The target is a GCN5-related N-acetyltransferase from Rhodoferax ferrireducens, a member of a family of enzymes that transfer an acetyl group from acetyl-CoA to their substrates. The sequence shown may be one domain of the protein.

Target sequence: MSLPNPHDAMQSLEQAIACGEVRLQKGRVDPTLWMTVDKPNGEMRLTYVRLEASKVVALVMAIACDPYESKPCFNLGYAVAEPCRRKGYAKEIVKSAIAEMKTGFGGAGIVEFYVEAIVGEDNLASIRVAEQVISTSFNSKPDGFTGVPIRQYLLRVAGDTVIHTPK

The binder is a minibinder of 88 residues, and it begins as this sequence.

Starting design: MMTKKEKEIEKETKEVERELTKALSELLMLLKYQWLVRQNKNDENTIGGNDDDDEELEKQIIEAASNFKKAKKSAKKRFKKIKKRMKQ

Backbone model:
């Protein structure tokens, strides 16, 4: 099952922010980011967003996918607004989102999980980001819907350091 | 080499793990968000929202916890049946 289009998520989120229909929480690891949780079409989703002047300049969304190595796994989708591309925003927000997930899930007692990115081989920009911040290696497979080959990038996130809030 | 029976058992086991892990992951995403809400007590750390949002989040967590509890119960039953099939 392929991930929803992250660019559509950017547009929807901008409208929800403008209408006051979403509550955003500032990140604790990266306080320049905001996050929210929702359940579009019945599927729970975390969204991390970078805002500039009320515009969404970069976004990462995470949806639970099939477990890997019997551990939770989250499929990541990411996008950057066109004027902000080639400035490192995608690399930075993906790194920060993973760090935010690590800290938050660690506080809930999960010390090991995986993140994955499914990227079409024709999407060179997304491939470059995944190679820099997720994994230098990937699994190749065809996409059953489009026939365009896809790459699965997978990263094990595990902490010998779990941040929880002592009272 | 795995037999046909062993392959079917492996497939069923993975299906049970998939359902259980998905329910857990959704609960974890909500618990992570609730933790962040509690850490961000000041208005400057929050954009949007209203007085009902925390109550709604708590309702969502209760539902997700119920879904996870149901998934655990179902997984326990299915694993028990798988174990019986392995002994035959």
């Amino acid at each position: 099952m392929s991930l929803p289009n992250p660019h559509d998520a950017m547009q929807s989120l901008e409208q929800a922010i403008a209408c006051g229909e979403v509550r955003l929480q500032k990140g604790r690891v990266d306080p320049t980011l905001w996050m929210t949780v929702d359940k579009p079409n019945g599927e729970m989703r975390l969204t991390y967003v970078r805002l500039e002047a009320s515009k969404v300049v970069a976004l990462v969304m995470a949806i639970a996918c099939d477990p890997y190595e019997s551990k939770p796994c989250f499929n990541l989708g990411y996008a950057v607004a066109e004027p902000c591309r080639r400035k490192g925003y995608a690399k930075e927000i993906v790194k920060s989102a993973i760090a935010e997930m690590k800290t938050g899930f660690g506080g809930a007692g999960i010390v090991e999980f995986y993140v994955e990115a499914i990227v079409g081989e024709d999407n060179l920009a997304s491939i470059r980001v995944a190679e820099q911040v997720i994994s230098t290696s990937f699994n190749s497979k065809p996409d059953g819907f489009t026939g365009v080959p896809i790459r699965q990038y997978l990263l094990r996130v595990a902490g010998d350091t779990v941040i929880h809030t002592p009272k | 080499m795995m037999t046909k029976k062993e392959k079917e058992i492996e497939k069923e086991t993975k299906e049970v793990e998939r359902e259980l892990t998905k329910a857990l992951s959704e609960l974890l995403m909500l618990l992570k968000y609730q933790w962040l809400v509690r850490q961000n007590k000041n208005d400057e750390n929050t954009i949007g929202g209203n007085d009902d949002d925390d109550e709604e989040l708590e309702k969502q967590i209760i539902e997700a916890a119920s879904n996870f509890k149901k998934a655990k119960k179902s997984a326990k039953k299915r694993f028990k049946k798988i174990k019986k099939r392995m002994k035959q």

Every structure and every binding outcome described here is computed; none has been measured.

The site on the target combines greasy and charged surface. Met35, Leu46, Phe74 and Phe105 offer nonpolar contacts, while Arg23, Arg28, Lys39, Glu43, Asp66 and Glu100 supply charge. In the starting model, the binder's helix 1 lies over most of this surface. The loop after it, from Asn40 to Ile47, runs beside target residues Arg23 to Lys26, and the start of helix 2 reaches Arg23. Each trial below changes the running best, which at first is the starting design.

### Trial 1: W35H + D53Y

The edits fall on helix 1 and at the start of helix 2. The double variant is expected to be a much weaker binder, so the starting design remains the running best. Trp35 packs against the target's Arg28, and His35 has no lasting contact. Asp53 touches Arg23, whereas Tyr53 reaches Val22 and Arg23 and hydrogen-bonds to Thr36 and the backbone of Val37. Losing the large aromatic surface at 35 may outweigh those gains, but the pair cannot separate the two effects.

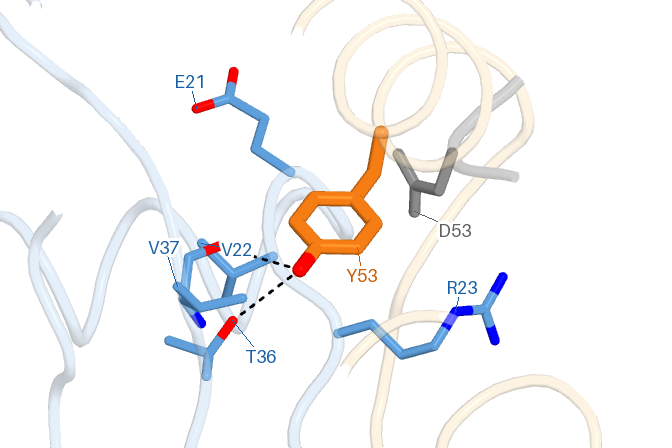
Close-up of D53Y, with the old binder laid onto the new pose, near target residues Val22, Arg23, Thr36 and Val37; the old side chain is gray, the new one orange and the target's residues blue. Dashes in these pictures mark polar contacts in a single prediction; only those that persist from model to model count as bonds in the text.

### Trial 2: L30A + E44V

One edit is on helix 1, the other in the loop. Together they are expected to make a weaker binder, and the running best is unchanged. Leu30 packs on the target's Val37 and Met44; Ala30 keeps only a slight touch on Met44. Residue 44 lies at the edge of Lys26 and Trp34 before and after. The smaller nonpolar surface at 30 is a likely contributor, though E44V is not tested apart from it.

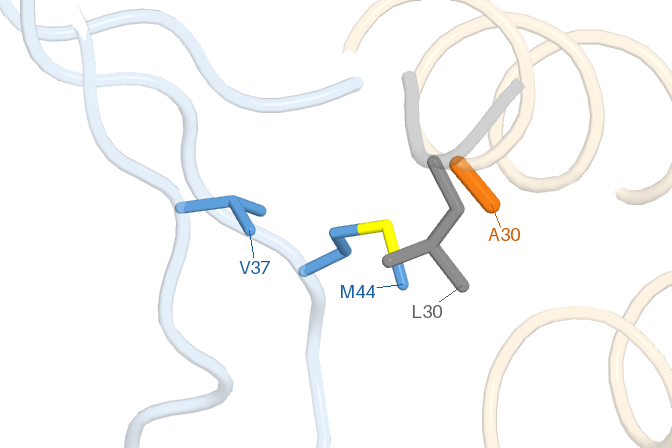
Close-up of L30A beside target residues Val37 and Met44.

### Trial 3: V37M + I47A

Position 37 is near the end of helix 1, and position 47 is in the loop. This pair, too, is expected to bind more weakly than the running best, which stays in place. Val37 packs on the target's Arg23 and Gln25. Ile47 packs on Leu24 and Trp34 and shares a backbone-to-backbone hydrogen bond with Leu24. In the variant the binder is modelled in a different pose, and neither Met37 nor Ala47 holds a lasting contact. Alanine offers less nonpolar surface than isoleucine, which may matter, but the shift cannot be assigned to either edit.

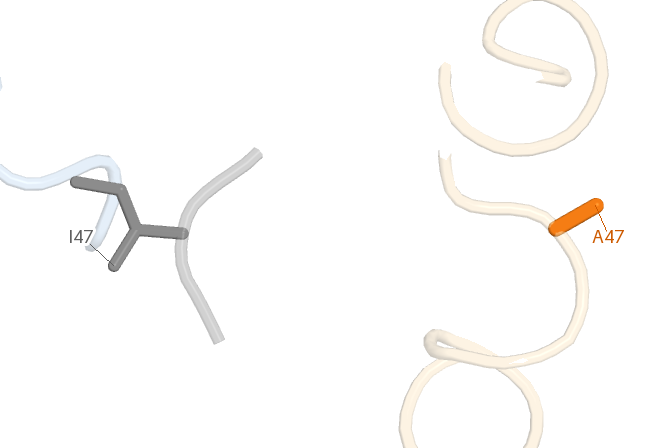
Close-up of I47A, with the old binder laid onto the new pose; no target residue is close enough to be drawn.

### Trial 4: M29W

This single edit sits in the middle of helix 1. The tryptophan variant is expected to be a weaker binder, and the starting design is kept. Met29 packs on the target's Met44, Leu46, Phe74 and Phe105. Trp29 keeps three of these but not Phe74, and nearby Ser25 loses Phe74 as well. A bulky, rigid ring may suit this spot less well than methionine's flexible chain.

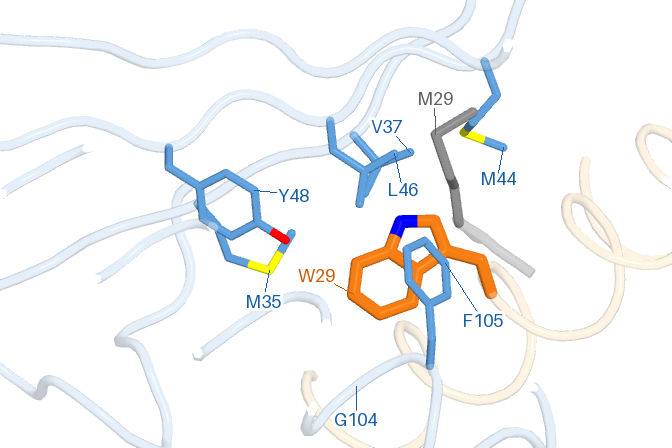
Close-up of M29W near target residues Met44, Leu46, Tyr48 and Phe105.

### Trial 5: T21N + Y33F

Both edits are on helix 1. With them the design is expected to be a stronger binder, and it becomes the running best. Thr21 packs on the target's Pro67 and Pro72; Asn21 does the same and adds a hydrogen bond to the backbone of Cys65. Tyr33 packs on Gln25, Met35, Thr36 and Val37 and hydrogen-bonds to the backbone of Arg23. Phe33 gives up that bond but keeps the packing and also packs on Arg23. An aromatic ring without a hydroxyl suits largely nonpolar packing, yet how the gain divides between the two edits is unknown.

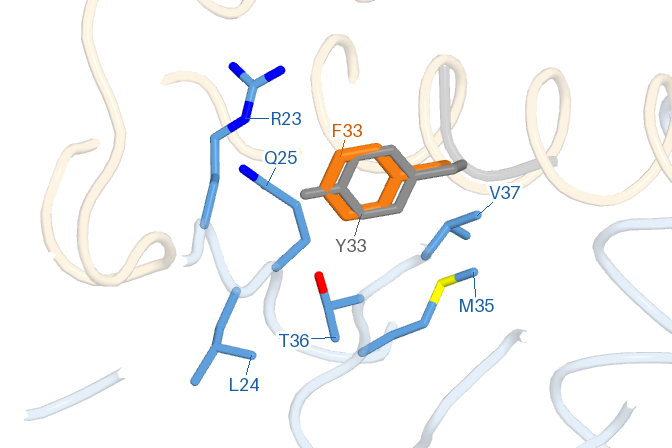
Close-up of Y33F near target residues Arg23, Gln25, Met35, Thr36 and Val37.

### Trial 6: S25D

Position 25 is on helix 1, and this edit is made alone. It is expected to give a much weaker binder, leaving the running best as it was. Ser25 packs on the target's Phe74. With Asp25 the model does not settle on a trustworthy binding pose, so no new contacts can be read. A negative charge facing a nonpolar ring is a plausible reason.

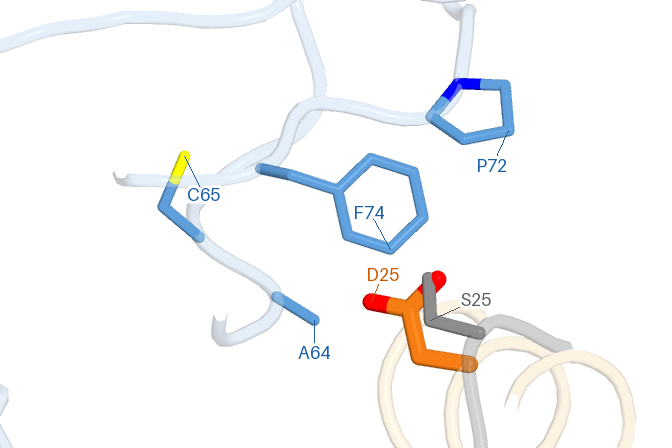
Close-up of S25D, with the variant laid onto the earlier design's pose, near target residues Ala64, Cys65, Pro72 and Phe74.

### Trial 7: L36N

This edit is on helix 1, one turn before the loop. The asparagine variant is expected to be a stronger binder and is carried forward as the running best. Leu36 packs on the target's Gln25, Arg28 and Met35. Asn36 keeps all three and adds a hydrogen bond to the backbone of Lys26. Elsewhere, Lys32 loses its hydrogen bond to the backbone of Glu100. The new polar contact may help, since the surroundings are partly polar.

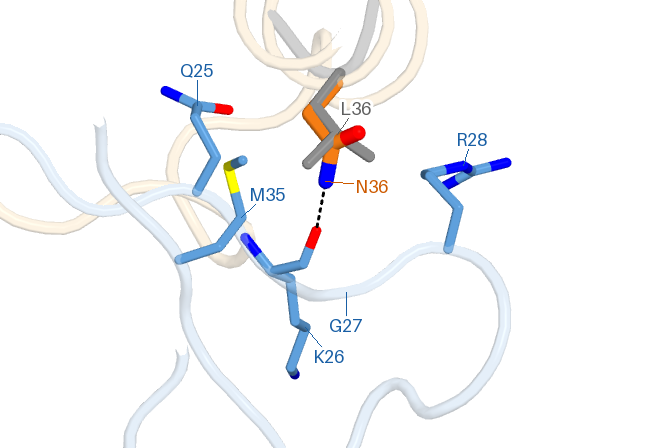
Close-up of L36N near target residues Gln25, Lys26, Arg28 and Met35.

### Trial 8: N21Q + F33R

Both positions are on helix 1. The pair is expected to be a much weaker binder, and the L36N design stays the running best. Asn21 packs on the target's Pro67 and Pro72, while Phe33 packs on Arg23, Gln25, Met35, Thr36 and Val37. The variant yields no reliable pose. Arg33 would bring positive charge close to the target's Arg23, a likely source of repulsion, though N21Q cannot be cleared of blame.

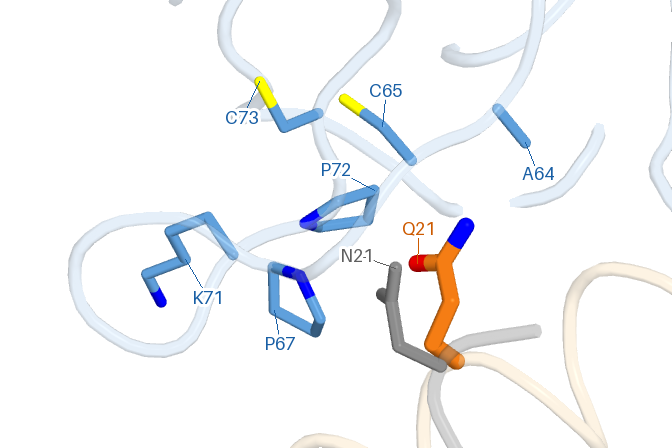
Close-up of N21Q near target residues Cys65, Pro67, Lys71 and Pro72.

### Trial 9: N40W + I47V

Both edits are in the loop. Computed binding is expected to be much weaker, and the running best does not change. Asn40 hydrogen-bonds to the target's Gln25, Arg28 and the backbone of Lys26. Ile47 packs on Leu24 and Trp34 and pairs with Leu24 through the backbone. No dependable pose emerges for the variant. Tryptophan is far larger than asparagine and less able to replace its polar contacts, which may explain much of the loss, but the edits are not separated.

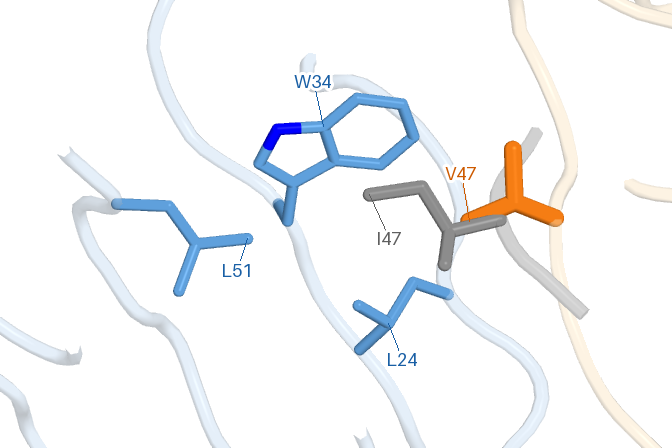
Close-up of I47V near target residues Leu24, Trp34 and Leu51.

### Trial 10: V37W + N40E

One edit is at the end of helix 1 and the other is in the loop. This design is expected to be a much weaker binder, so the running best is retained. Val37 packs on the target's Gln25, and Asn40 makes the hydrogen bonds described in the previous trial. The model finds no reliable pose with Trp37 and Glu40. Tryptophan's bulk could be hard to fit, but the contacts do not show which edit does the harm.

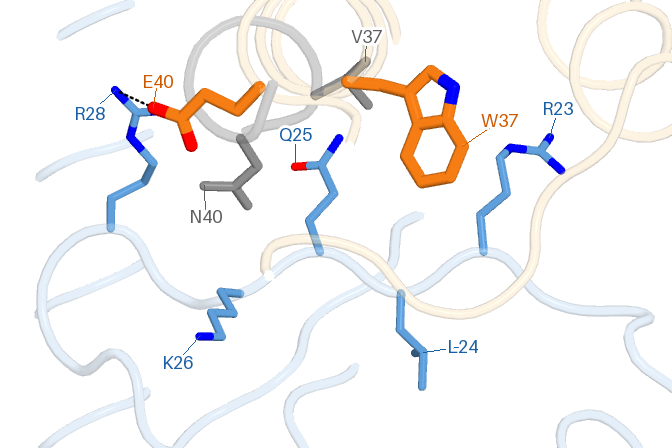
Close-up of V37W and N40E near target residues Arg23, Gln25, Lys26 and Arg28.

### Trial 11: R18N + L31M

Both edits are on helix 1. Together they are expected to produce a much weaker binder, and neither is kept. Arg18 forms a salt bridge with the target's Asp66; Asn18 instead packs on Pro67. Leu31 lies at the edge of Ala108, and Met31 has no lasting contact. Nearby, Asn21 loses Pro72 and Leu24 loses Ile110. Asparagine is shorter than arginine and uncharged, so the lost link to Asp66 is a reasonable suspect, though not an isolated one.

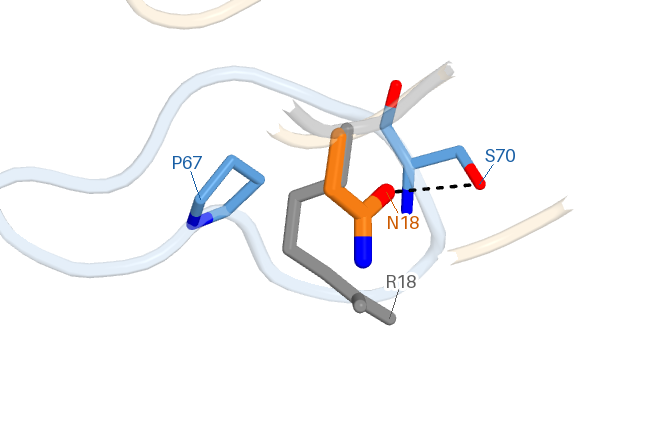
Close-up of R18N, with the old binder laid onto the new pose, near target residues Pro67 and Ser70.

### Trial 12: E26K

This single edit reverses a charge on helix 1. The lysine variant is expected to be a much weaker binder, and the running best stands. Glu26 forms a salt bridge with the target's Lys39 and packs on Met44. Lys26 leaves the model without a trustworthy pose. Like charges repel, so placing a lysine near Lys39 probably hurts.

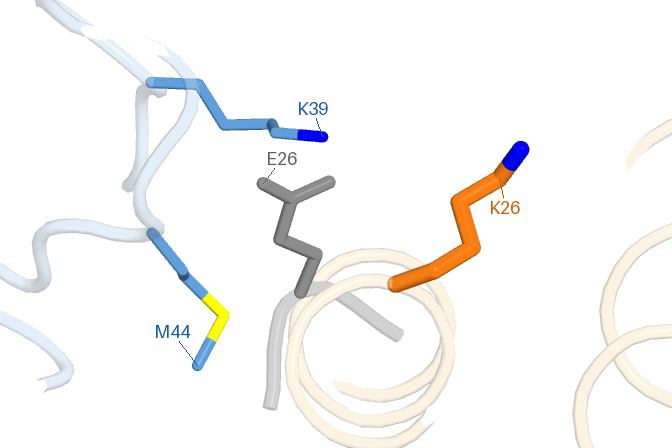
Close-up of E26K near target residues Lys39 and Met44.

### Trial 13: M29Y

The edit is made alone, in the middle of helix 1. It is expected to give a much weaker binder, and methionine stays in the running best. Met29 packs on the target's Val37, Met44, Arg45, Leu46, Ile63 and Phe74. Tyr29 keeps Met44 and Leu46 and gains Gly104 and Phe105, but loses the other four. Asn21 also loses Pro67 and Pro72. A rigid ring may be a poorer fit here than a flexible chain.

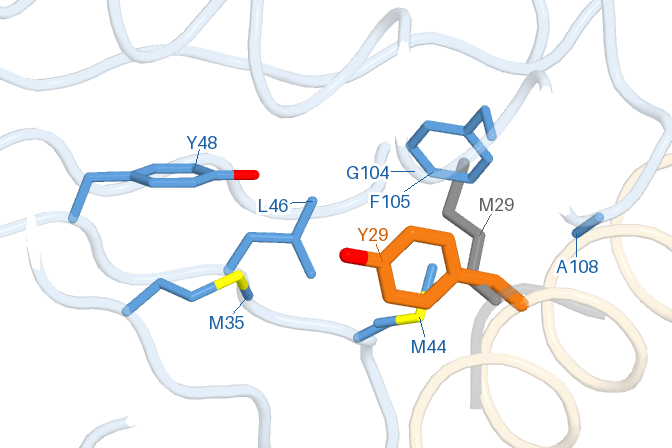
Close-up of M29Y, with the old binder laid onto the new pose, near target residues Met44, Leu46, Gly104 and Phe105.

### Trial 14: E17D + K32H

Both edits are on helix 1. The pair is expected to be a stronger binder and becomes the running best. Glu17 hydrogen-bonds to the target's Ser70, while Asp17 packs on Pro67 and Ser70. Lys32 packs on Met35, Glu100 and Gly104 and forms a salt bridge with Glu100. His32 gives up Glu100, packs on Met35, Leu46, Gly104 and Phe105, and hydrogen-bonds to Tyr48. Histidine's ring can offer both flat packing and a polar contact, which may help, but the share owed to E17D is unknown.

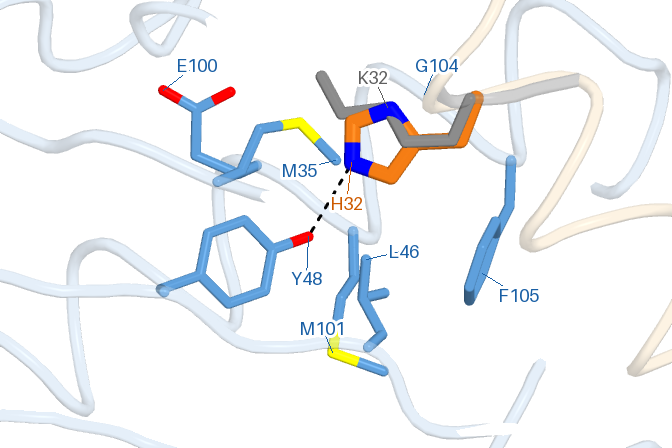
Close-up of K32H near target residues Met35, Leu46, Tyr48, Glu100 and Phe105.

### Trial 15: F33M + E44D

The first edit is on helix 1, the second in the loop. The variant is expected to bind about as well as the running best, which is kept. Phe33 packs on the target's Arg23, Gln25, Met35, Thr36 and Val37; Met33 loses only Arg23. Residue 44 stays at the fringe of Lys26 and Trp34. Both side chains at 33 are large and nonpolar, which is consistent with the small effect.

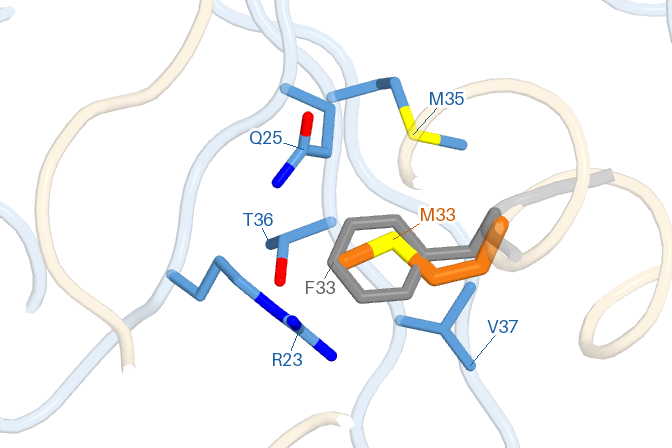
Close-up of F33M near target residues Arg23, Gln25, Met35, Thr36 and Val37.

### Trial 16: R18Q + K22R

These edits are one turn apart on helix 1. No clear change in binding is expected, and the running best stays. Arg18 has a salt bridge with the target's Asp66; Gln18 replaces it with a hydrogen bond and also packs on Pro67. Lys22 and Arg22 both form a salt bridge with Glu43. Keeping a polar link to Asp66 and a positive charge beside Glu43 probably explains the even result.

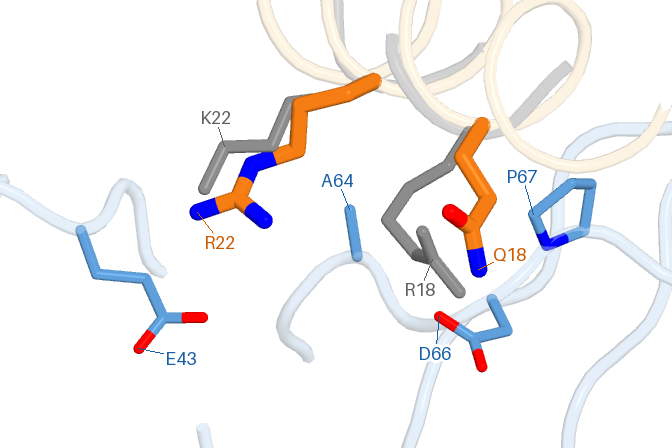
Close-up of R18Q and K22R near target residues Glu43, Asp66 and Pro67.

### Trial 17: M29Y + V37A

Both edits are on helix 1. The pair is expected to be a weaker binder, so it is not carried forward. Met29 packs on the target's Met44, Leu46, Phe74 and Phe105. Tyr29 keeps all four, adds Arg45 and Ala62, and hydrogen-bonds to the backbone of Ala62. Val37 packs on Arg23 and Gln25, and Ala37 only on Gln25. Alanine's smaller size may cost something, but the added contacts at 29 leave the result only partly explained.

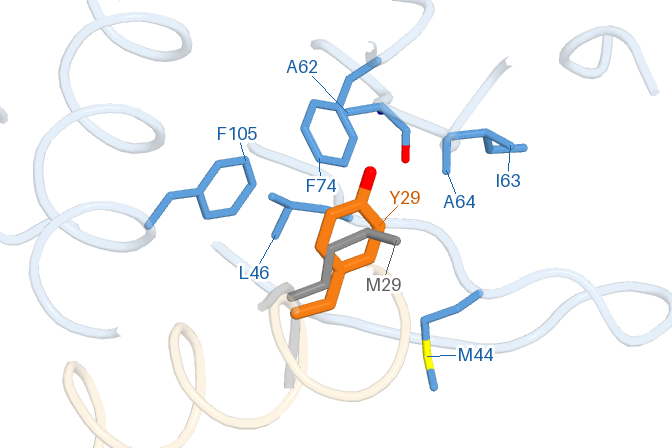
Close-up of M29Y near target residues Met44, Leu46, Ala62, Phe74 and Phe105.

### Trial 18: N36L + N42D

One edit is on helix 1, the other in the loop. The design is expected to be an equally strong binder, and the running best is retained. Asn36 packs on the target's Gln25, Arg28 and Met35 and hydrogen-bonds to the backbone of Lys26. Leu36 keeps the packing without the bond. Residue 42 has no lasting contact in either form. The shared packing may matter more at 36 than the extra hydrogen bond, although N42D could be masking a small effect.

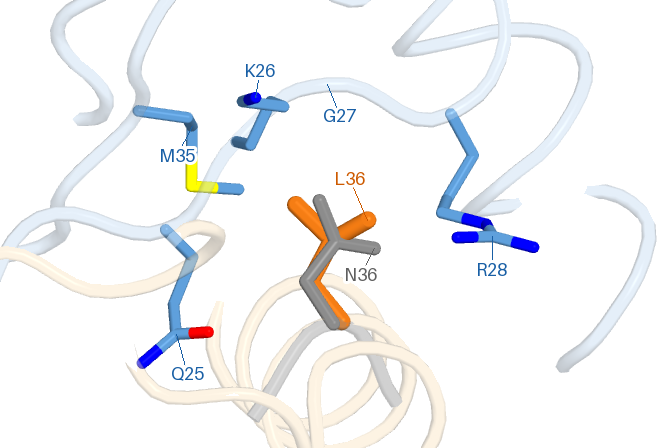
Close-up of N36L near target residues Gln25, Lys26, Arg28 and Met35.

### What this target wants from a binder

The overall best is the design set by E17D + K32H, which also carries T21N, Y33F and L36N. It is expected to be a much stronger binder than the starting design.

Final design: MMTKKEKEIEKETKEVDRELNKALSELLMLLHFQWNVRQNKNDENTIGGNDDDDEELEKQIIEAASNFKKAKKSAKKRFKKIKKRMKQ

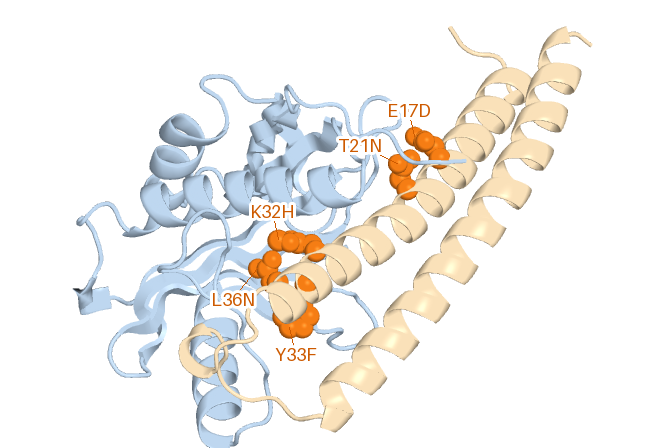
The whole final complex, with the target pale blue, the binder pale orange and the side chains that differ from the start shown as orange spheres.

The predictions favor a helix with a nonpolar face and well-matched charges at its edges. Position 29 has the clearest preference: methionine, over Met44, Leu46, Phe74 and Phe105, is favored over tryptophan or tyrosine. Position 33 wants a large nonpolar side chain, and phenylalanine and methionine appear similar there. Leucine at 30 and tryptophan at 35 also look worth keeping, though each was changed only alongside another residue.

Charge needs care. Glutamate suits position 26, near Lys39, and lysine does not. Position 22 wants a positive charge facing Glu43, and position 18 a side chain long enough to reach Asp66. Position 25 should stay small and uncharged beside Phe74, since aspartate there is strongly disfavored.

Other preferences are less certain. Histidine at 32 and asparagine at 21 arrive in favorable pairs, so their own shares are unknown. At 36, asparagine improves one design, yet leucine does about as well in a later one. Changes to Val37, Asn40 and Ile47 always come in pairs and always lower the prediction, so keeping all three is the cautious choice.